# Variants of a minibinder against an Inhella N-acetyltransferase

The starting design is a 92-residue minibinder that rests its first and fourth helices against an N-acetyltransferase from Inhella.

Target sequence: MSLPTLALPHPGWTLRPWRSTDAEALARAANDDEVLRWMSDTWPEPYTLKDAQWWVDEGQLAMGDNWAICLHDVPQGGCGLSPLDGFQRCNLETGWWLAPAHWGQGVASHAARLMVARGLAQDGITRVFAPIHAGNTRSMGVARRAGMALEGVQRRSAFKRGQVIDRHLYAAVRDDLPNPAP

Starting design: SVDLSKLTNEELAKYVLKNSVKIMREPQKVTAKELEDLVELIKYGVRRILGNGYSFDELERYAKEGDKLKAIEVVKSFARMLYRKEFGFQPE

In silico complex, binder last:
């Protein structure tokens, strides 16, 4: 079962499923300090070809629905929707990243908007959320443009590069769930 | 064959994911035996890493019935939970 390719309004840009041949492009785009400093500490630093091959071949299959953000069919970033489990199964976590050369053109914002819309359209999902690193004002802007609102600050809630950081919690919610609850 | 008792929890979580790839990518090529073996591997990993509070009844039923598409969704959920326990932050 493969995910659909999703269109972006920017010429030459698409969201498409990862392929096993994407590993070199992924490693090249992701192994950048400007990208890695804002990602969760679970991302390898340096981000190697072996890490990229693992992601495209194994990791992304279990971690939810994951797309490469591609320019002319070459990965430049990624986005996705990752379900929570158990009593939190009404939630999808979303996230995005894009190589710095492509920032400032609205690509990540449109990708995030598609993730929010797709996530909230799923049966049983009431909430799509993104925890965003304190100081990552670019991604906070992306979240707002995607229709997310700040729910709060998770103070001193994660490690990044040996430092305890705050995370800003953004979410979009659906009020019209088919069950009686508003 | 691999002696699972010698794997660390980190290694076991990765091993479960590695052995789940075929059904996630090419479910039509997974034999009944391969699916049965995967179910037993998942049960082992979940019990050891996450504890004994999980039911495998749905997964076992889908595997017995040959309903690979429904089995995939359960396999994905367990593999994700194992990986998050060892490599991601813990859900509440």
């Amino acid at each position: 079962m493969s995910l659909p390719t999703l269109a972006l309004p920017h010429p030459g840009w698409t969201l498409r499923p990862w392929r096993s041949t994407d590993a070199e492009a992924l490693a090249r785009a992701a192994n950048d300090d400007e990208v890695l400093r804002w990602m969760s500490d679970t991302w390898p630093e340096p981000y190697t070809l072996k890490d990229a091959q693992w992601w495209v071949d194994e990791g992304q299959l279990a971690m939810g629905d994951n797309w490469a953000i591609c320019l002319h069919d070459v990965p430049q970033g990624g986005c996705g929707l990752s379900p929570l489990d158990g009593f939190q199964r009404c939630n999808l976590e979303t996230g995005w990243w894009l190589a710095p050369a492509h920032w400032g053109q609205g690509v990540a914002s449109h990708a995030a908007r598609l993730m929010v819309a797709r996530g909230l359209a799923q049966d049983g999902i009431t909430r799509v959320f993104a925890p965003i690193h304190a100081g990552n004002t670019r991604s906070m802007g992306v979240a707002r443009r995607a229709g997310m609102a700040l729910e709060g600050v998770q103070r001193r809630s994660a490690f990044k590069r040996g430092q305890v950081i705050d995370r800003h919690l953004y979410a979009a919610v659906r009020d019209d769930l088919p069950n009686p609850a508003p | 064959s691999v002696d699972l008792s010698k794997l660390t929890n980190e290694e076991l979580a990765k091993y479960v994911l590695k052995n789940s790839v075929k059904i996630m990518r090419e479910p039509q090529k997974v034999t009944a035996k391969e699916l049965e073996d995967l179910v037993e591997l998942i049960k082992y990993g979940v019990r050891r890493i996450l504890g004994n509070g999980y039911s495998f009844d749905e997964l076992e039923r889908y595997a017995k019935e040959g309903d690979k598409l429904k089995a995939i969704e359960v396999v994905k959920s367990f593999a994700r939970m194992l990986y998050r326990k060892e490599f991601g932050f813990q859900p509440e």

On binder helix 1, Leu17, Val21 and Met24 lie along a target helix bearing Trp54, Glu58, Leu61 and Ala62, while Arg25 pairs with target Asp57. On helix 4, Tyr83 sits against target Trp54 and Met63, and Ser77, Arg80, Met81 and Arg84 gather around target Asp85. A short C-terminal tail follows. All structures and outcomes here are computed, not measured, and reflect a model's assessment of the interface. Each variant is made from and compared with the baseline, the best design so far.

1. Arg25Asn/Arg84Phe replaces two arginines. Arg25 pairs with target Asp57 and hydrogen-bonds to the backbone there and at Val56, while Arg84 engages target Ser82, Asp85 and the Pro83 backbone. The variant comes out far behind in the prediction, and the model cannot place it reliably. Neither replacement is charged, so the loss of polar anchors on both helices is a likely cause, though their shares cannot be separated.

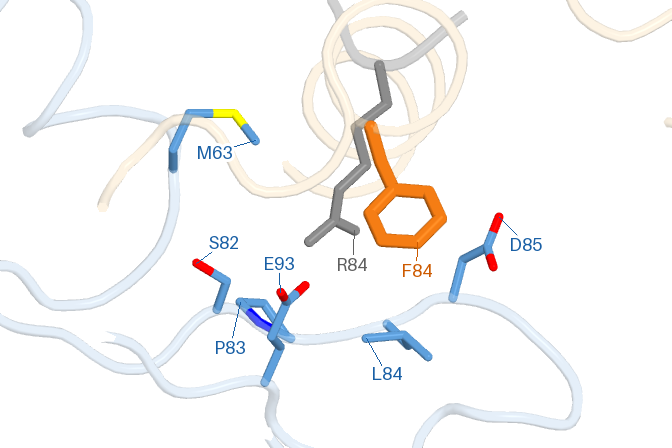
Arg84Phe near target Ser82, Pro83, Asp85 and Glu93, with the old side chain in gray, the new one in orange and target residues in blue. Each close-up shows one of several predicted models, with close polar atoms joined by dashes; the text counts only contacts that most of the models share.

2. Lys76Leu/Phe89Lys changes two residues with only glancing contacts, Lys76 with target Leu61 and Ala62, and Phe89, in the tail, with target Glu93. The pair is predicted to be strongly deleterious. No dependable binding mode emerges, and such light original contacts do not explain so large an effect.

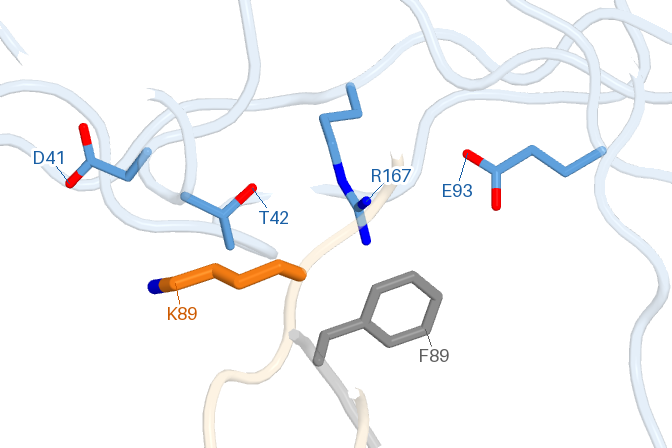
Phe89Lys, with the variant superposed on the earlier design's pose, near target Asp41, Thr42, Glu93 and Arg167.

3. Arg80Glu reverses a charge on helix 4. The arginine forms a salt bridge with target Asp85, leans on Met63 and hydrogen-bonds to the backbone of Ala62 and Pro83. The prediction puts this variant far behind, with no trustworthy pose. Glutamate cannot donate hydrogen bonds to backbone carbonyls and would face another carboxylate, which probably explains why it cannot stand in for arginine.

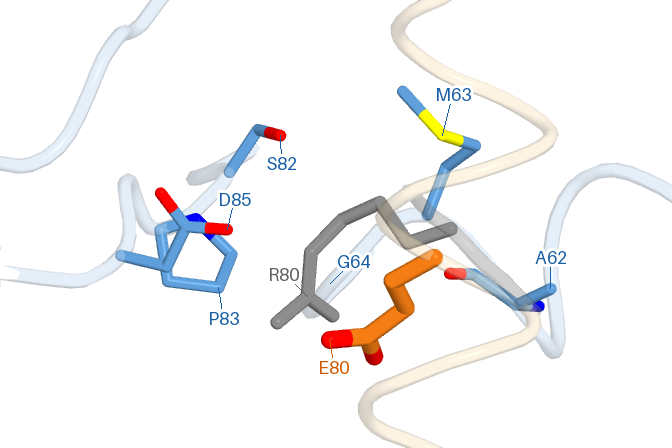
Arg80Glu among target Ala62, Met63, Pro83 and Asp85.

4. Ile72Arg/Glu92Asn alters a helix 4 residue and the last residue of the tail, neither in steady contact with the target. It comes out far ahead in the prediction, and both substitutions enter the baseline. Arg72 only brushes target Met1, but Asn92 settles against target Trp43, Tyr47 and Trp55, hydrogen-bonding to Tyr47 and, through its backbone, to Trp55. Binder Phe89 gains contact with target Gly80 and Thr94, while Leu17 leaves target Trp54. A neutral amide may let the tail dock among aromatic rings more readily than a carboxylate does, although neither substitution is tested alone.

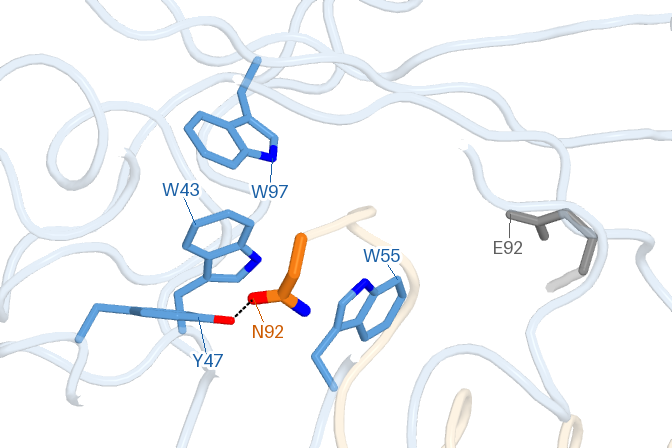
Glu92Asn, with the earlier binder superposed on the variant's pose, beside target Trp43, Tyr47, Trp55 and Trp97.

5. Phe89Ser/Pro91Asp makes the tail more polar. In the baseline, Phe89 lies against target Met63, Gly80, Ser82, Glu93 and Thr94, and Pro91 contacts target Cys79 and Gly95, with a backbone hydrogen bond to Trp97. The change is predicted to be deleterious. The pose shifts, with Ser89 bonding to target Glu93 and Asp91 to the backbone of target Ser40. These new hydrogen bonds apparently do not repay the lost nonpolar packing.

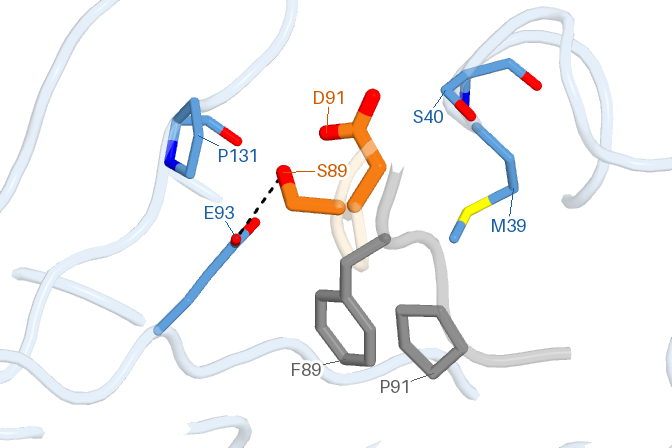
Phe89Ser/Pro91Asp, with the earlier binder superposed on the variant's pose, near target Met39, Ser40, Glu93 and Pro131.

6. Lys76Val/Pro91Ile introduces two beta-branched side chains, where Lys76 grazes target Leu61 and Ala62 and Pro91 rests on target Cys79 and Gly95. This variant falls behind in the prediction. Val76 keeps the same faint contacts, whereas Ile91 lies against target Trp43 instead. Binder Arg80 and Phe87 also lose their hydrogen bonds to target Pro83 and Thr42, respectively. Isoleucine may be the wrong shape for the proline's site, but a cost at position 76 cannot be excluded.

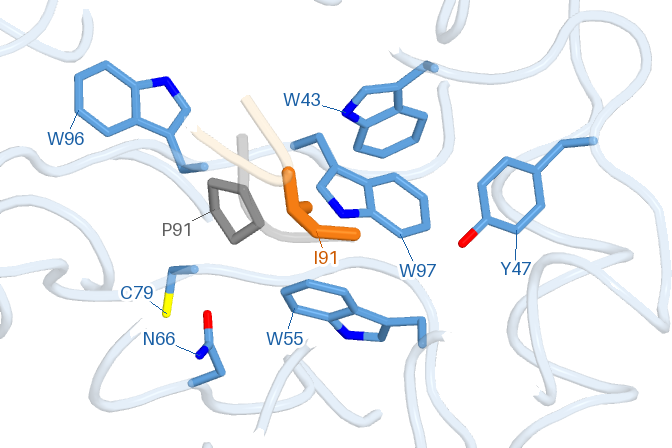
Pro91Ile with target Trp43, Cys79, Trp96 and Trp97.

7. In Val21Asp/Ala79Val, the original valine sits against target Glu58 and Leu61, and the alanine just reaches target Ala62. The predicted effect is strongly deleterious, and the model finds no convincing placement. Aspartate would put a negative charge beside a glutamate and a leucine, a plausible mismatch, though added bulk at position 79 could also contribute.

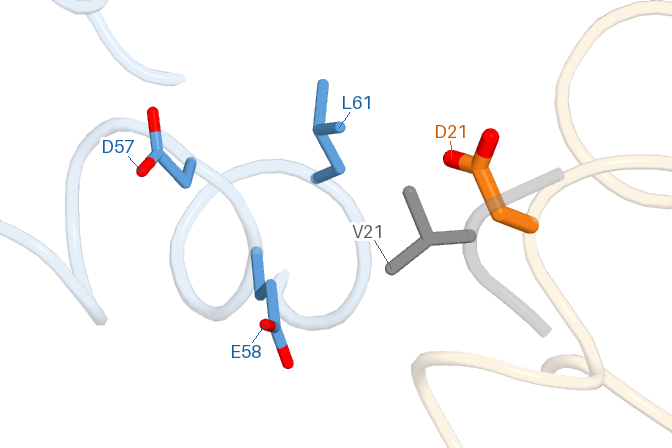
Val21Asp next to target Asp57, Glu58 and Leu61.

8. Leu17Ile exchanges isomers on helix 1, where leucine contacts target Glu58 and Gly59. It is predicted to be beneficial and is carried forward. Ile17 touches target Glu58 and Ala62, and its surroundings adjust: binder Tyr83 gains target Gly59 and Ala62, and Phe87 gains target Trp54. Some contacts go, including those of binder Met24 and Arg80 with target Ala62. The different branching seems to let both binder helices fit more closely around the target helix.

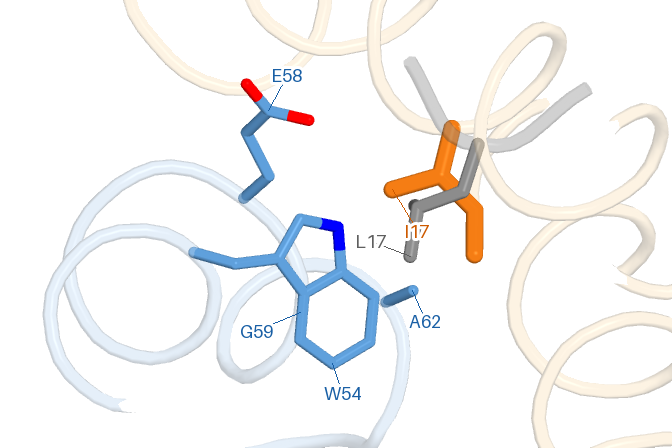
Leu17Ile against target Trp54, Glu58, Gly59 and Ala62.

9. Ser77Lys/Met81Arg places two positive charges near target Asp85, which hydrogen-bonds to Ser77 and touches Met81. The pair is predicted to be neutral, and the baseline stays. Arg81 forms a salt bridge with the aspartate, but Lys77 hardly reaches it. The gain may offset the lost hydrogen bond, or neither contact may matter much.

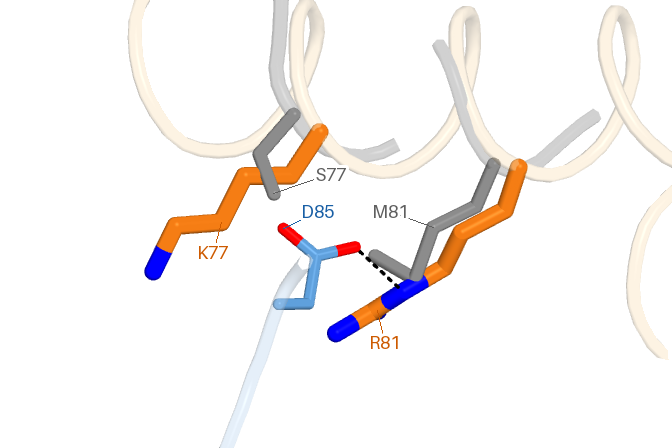
Ser77Lys/Met81Arg beside target Asp85.

10. Arg84Ile replaces a side chain that now pairs with target Glu93, rests on Leu84 and hydrogen-bonds to Ser82 and the Pro83 backbone. In the prediction it lands far behind. Ile84 makes no lasting target contact, and binder Phe89 loses target Thr94 and Gly95. Arginine's reach and hydrogen-bond donors appear necessary here, and may also help seat the neighboring tail.

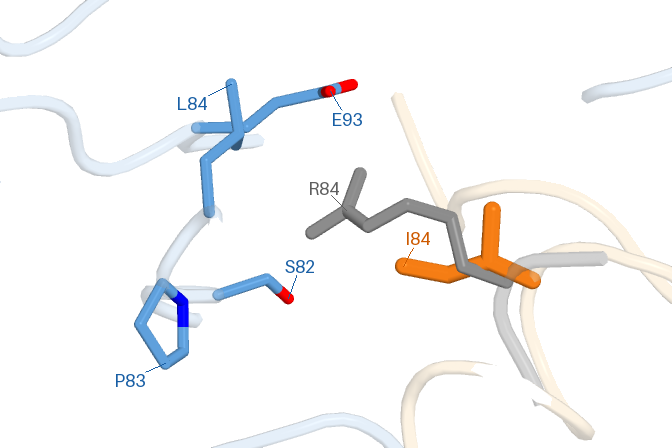
Arg84Ile with target Ser82, Pro83, Leu84 and Glu93.

11. Met81Arg/Pro91Met changes the methionine lying against target Asp85 and the proline that, in this baseline, only skims target Met39, Trp43, Gly95, Trp96 and Trp97. The variant comes out ahead in the prediction, so both substitutions are kept. Arg81 pairs with target Asp85 as binder Ser77 loses its bond there. Met91 nestles against target Met39, Cys79, Gly95, Trp96 and Trp97, and its neighbors Gln90 and Asn92 gain hydrogen bonds to the target backbone at Ser40 and Thr94. Since Arg81 brings no net gain in variant 9, the likelier cause is a long, flexible methionine filling this largely nonpolar site.

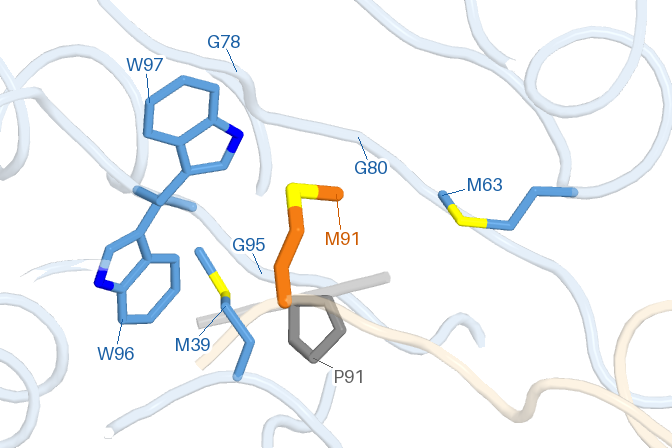
Pro91Met among target Met39, Gly95, Trp96 and Trp97.

12. Arg81Gly removes the side chain that has just paired with target Asp85. The prediction is essentially unchanged, and the baseline retains arginine. Gly81 has no steady contact, so this salt bridge appears dispensable, which strengthens the case for Met91 in the preceding variant.

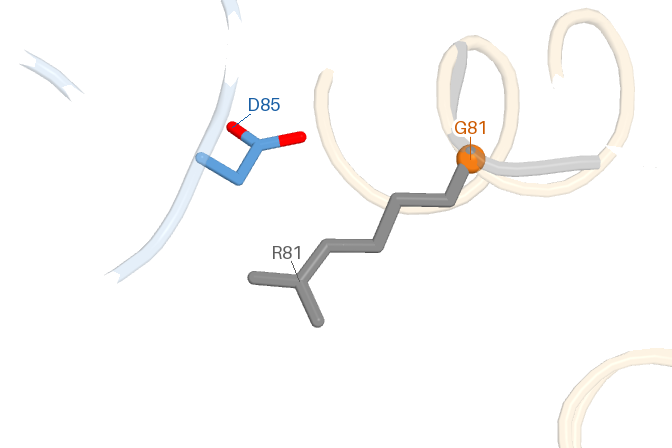
Arg81Gly next to target Asp85.

13. Lys18Arg is a conservative substitution on helix 1, where lysine lies against target Glu58. It comes out about level in the prediction and is not adopted. Arg18 keeps the contact and adds a salt bridge to that glutamate, perhaps worth little because the position is already positive and water competes for such pairs.

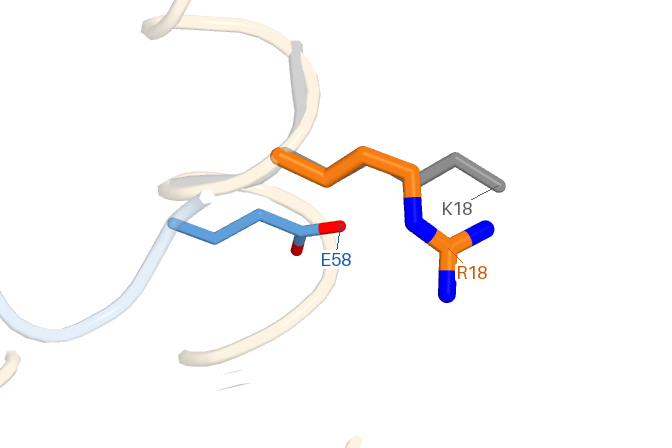
Lys18Arg beside target Glu58.

14. Phe87Tyr/Phe89Asn alters two phenylalanines. Phe87 touches target Trp54 and bonds through its backbone to Thr42, while Phe89 covers target Met63, Ser82, Glu93, Thr94 and Gly95. Together the substitutions are predicted to be deleterious. Tyr87 preserves both contacts, but Asn89 is left with only target Glu93, to which it hydrogen-bonds. As in variant 5, the probable cost is trading a broad ring for a small polar group, although position 89 is not changed alone.

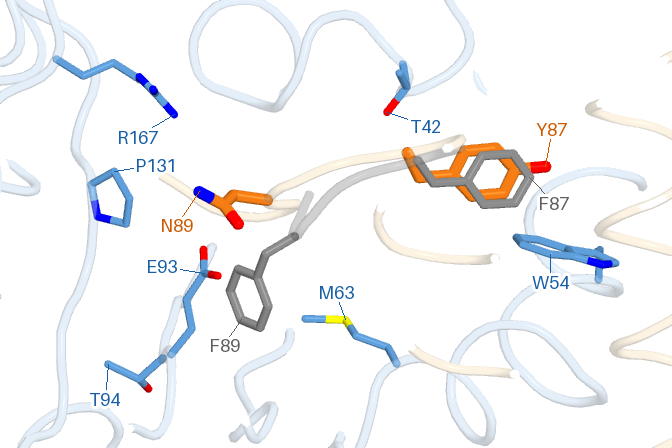
Phe87Tyr/Phe89Asn with target Thr42, Trp54, Met63, Glu93 and Thr94.

15. Tyr83Phe/Met91Pro removes the hydroxyl from a ring lying on target Trp54, Gly59, Ala62 and Met63, and restores proline where methionine contacts target Met39, Cys79 and Gly95 through Trp97. The variant trails the baseline in the prediction. Phe83 keeps its packing and adds target Trp55. Pro91 touches target Trp43, Cys79 and Trp97 but gives up the other methionine contacts, and binder Gln90 and Asn92 lose hydrogen bonds to the target backbone. This largely mirrors variant 11 and points to position 91, without ruling out a role for the hydroxyl.

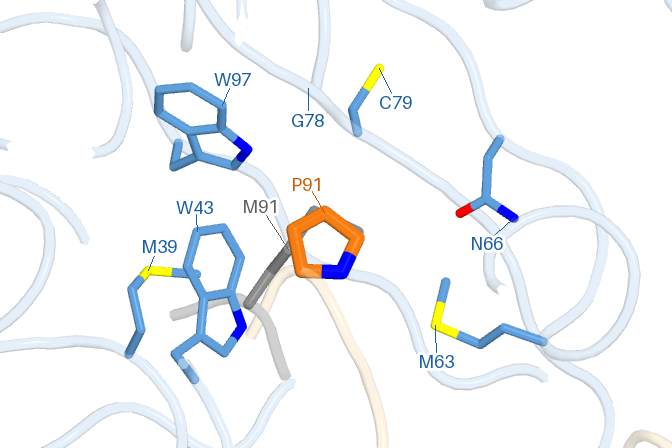
Met91Pro among target Met39, Trp43, Cys79 and Trp97.

16. Lys14Phe/Gln90Leu makes two positions hydrophobic. Lys14 rests on target Trp54, and Gln90 touches target Trp43 while hydrogen-bonding to both the side chain and backbone of Thr42. The result is predicted to be deleterious. Phe14 still meets target Trp54. Leu90 keeps a backbone bond with target Ser40, adds one to Trp43 and contacts Trp43 and Trp55, but the Thr42 bonds disappear. The extra packing may not compensate for the missing amide, though Phe14 could share responsibility.

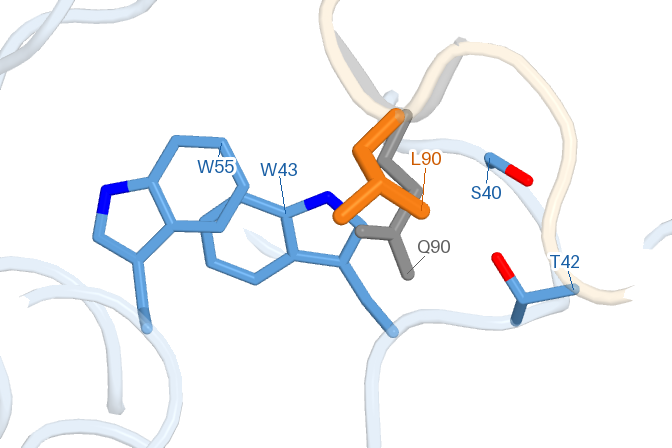
Gln90Leu near target Ser40, Thr42, Trp43 and Trp55.

The best design overall is variant 11, which carries Leu17Ile/Ile72Arg/Met81Arg/Pro91Met/Glu92Asn. It comes out far ahead of the starting design in the prediction, with a confidently modelled interface.

Final design: SVDLSKLTNEELAKYVIKNSVKIMREPQKVTAKELEDLVELIKYGVRRILGNGYSFDELERYAKEGDKLKAREVVKSFARRLYRKEFGFQMN

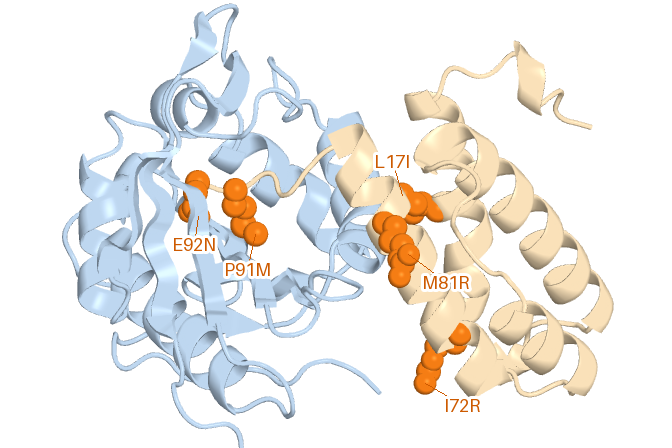
The final complex, with the target in pale blue, the binder in pale orange and the side chains that differ from the start as orange spheres.

Against this target, the predictions favor a binder that combines polar anchors, close helical packing and a docked tail. The clearest anchors are binder Arg80 and Arg84, which reach target Asp85 and Glu93 and the backbone around Ser82 and Pro83. Glutamate at 80 or isoleucine at 84 is enough for a large predicted loss, whereas extra salt bridges from binder positions 18 and 81 add little. Along the target helix from Trp54 to Met63, the favored arrangement has binder isoleucine rather than leucine at 17, nonpolar residues at 21 and 24, arginine at 25 and aromatic rings at 83 and 87, although only position 17 is tested alone.

In the binder's tail, the predictions favor phenylalanine at 89 against the target's strands, glutamine at 90 bonding to target Thr42, and methionine at 91 beside target Met39, Cys79, Trp96 and Trp97. They also favor asparagine at 92, introduced together with Arg72, which in the final model bonds to the backbone of target Thr94 and Trp96. The choices to avoid are an acid at 21, polar or charged residues at 89, leucine at 90, and aspartate, isoleucine or a return to proline at 91. These preferences come from paired substitutions, so they are less certain than the case for the two anchoring arginines.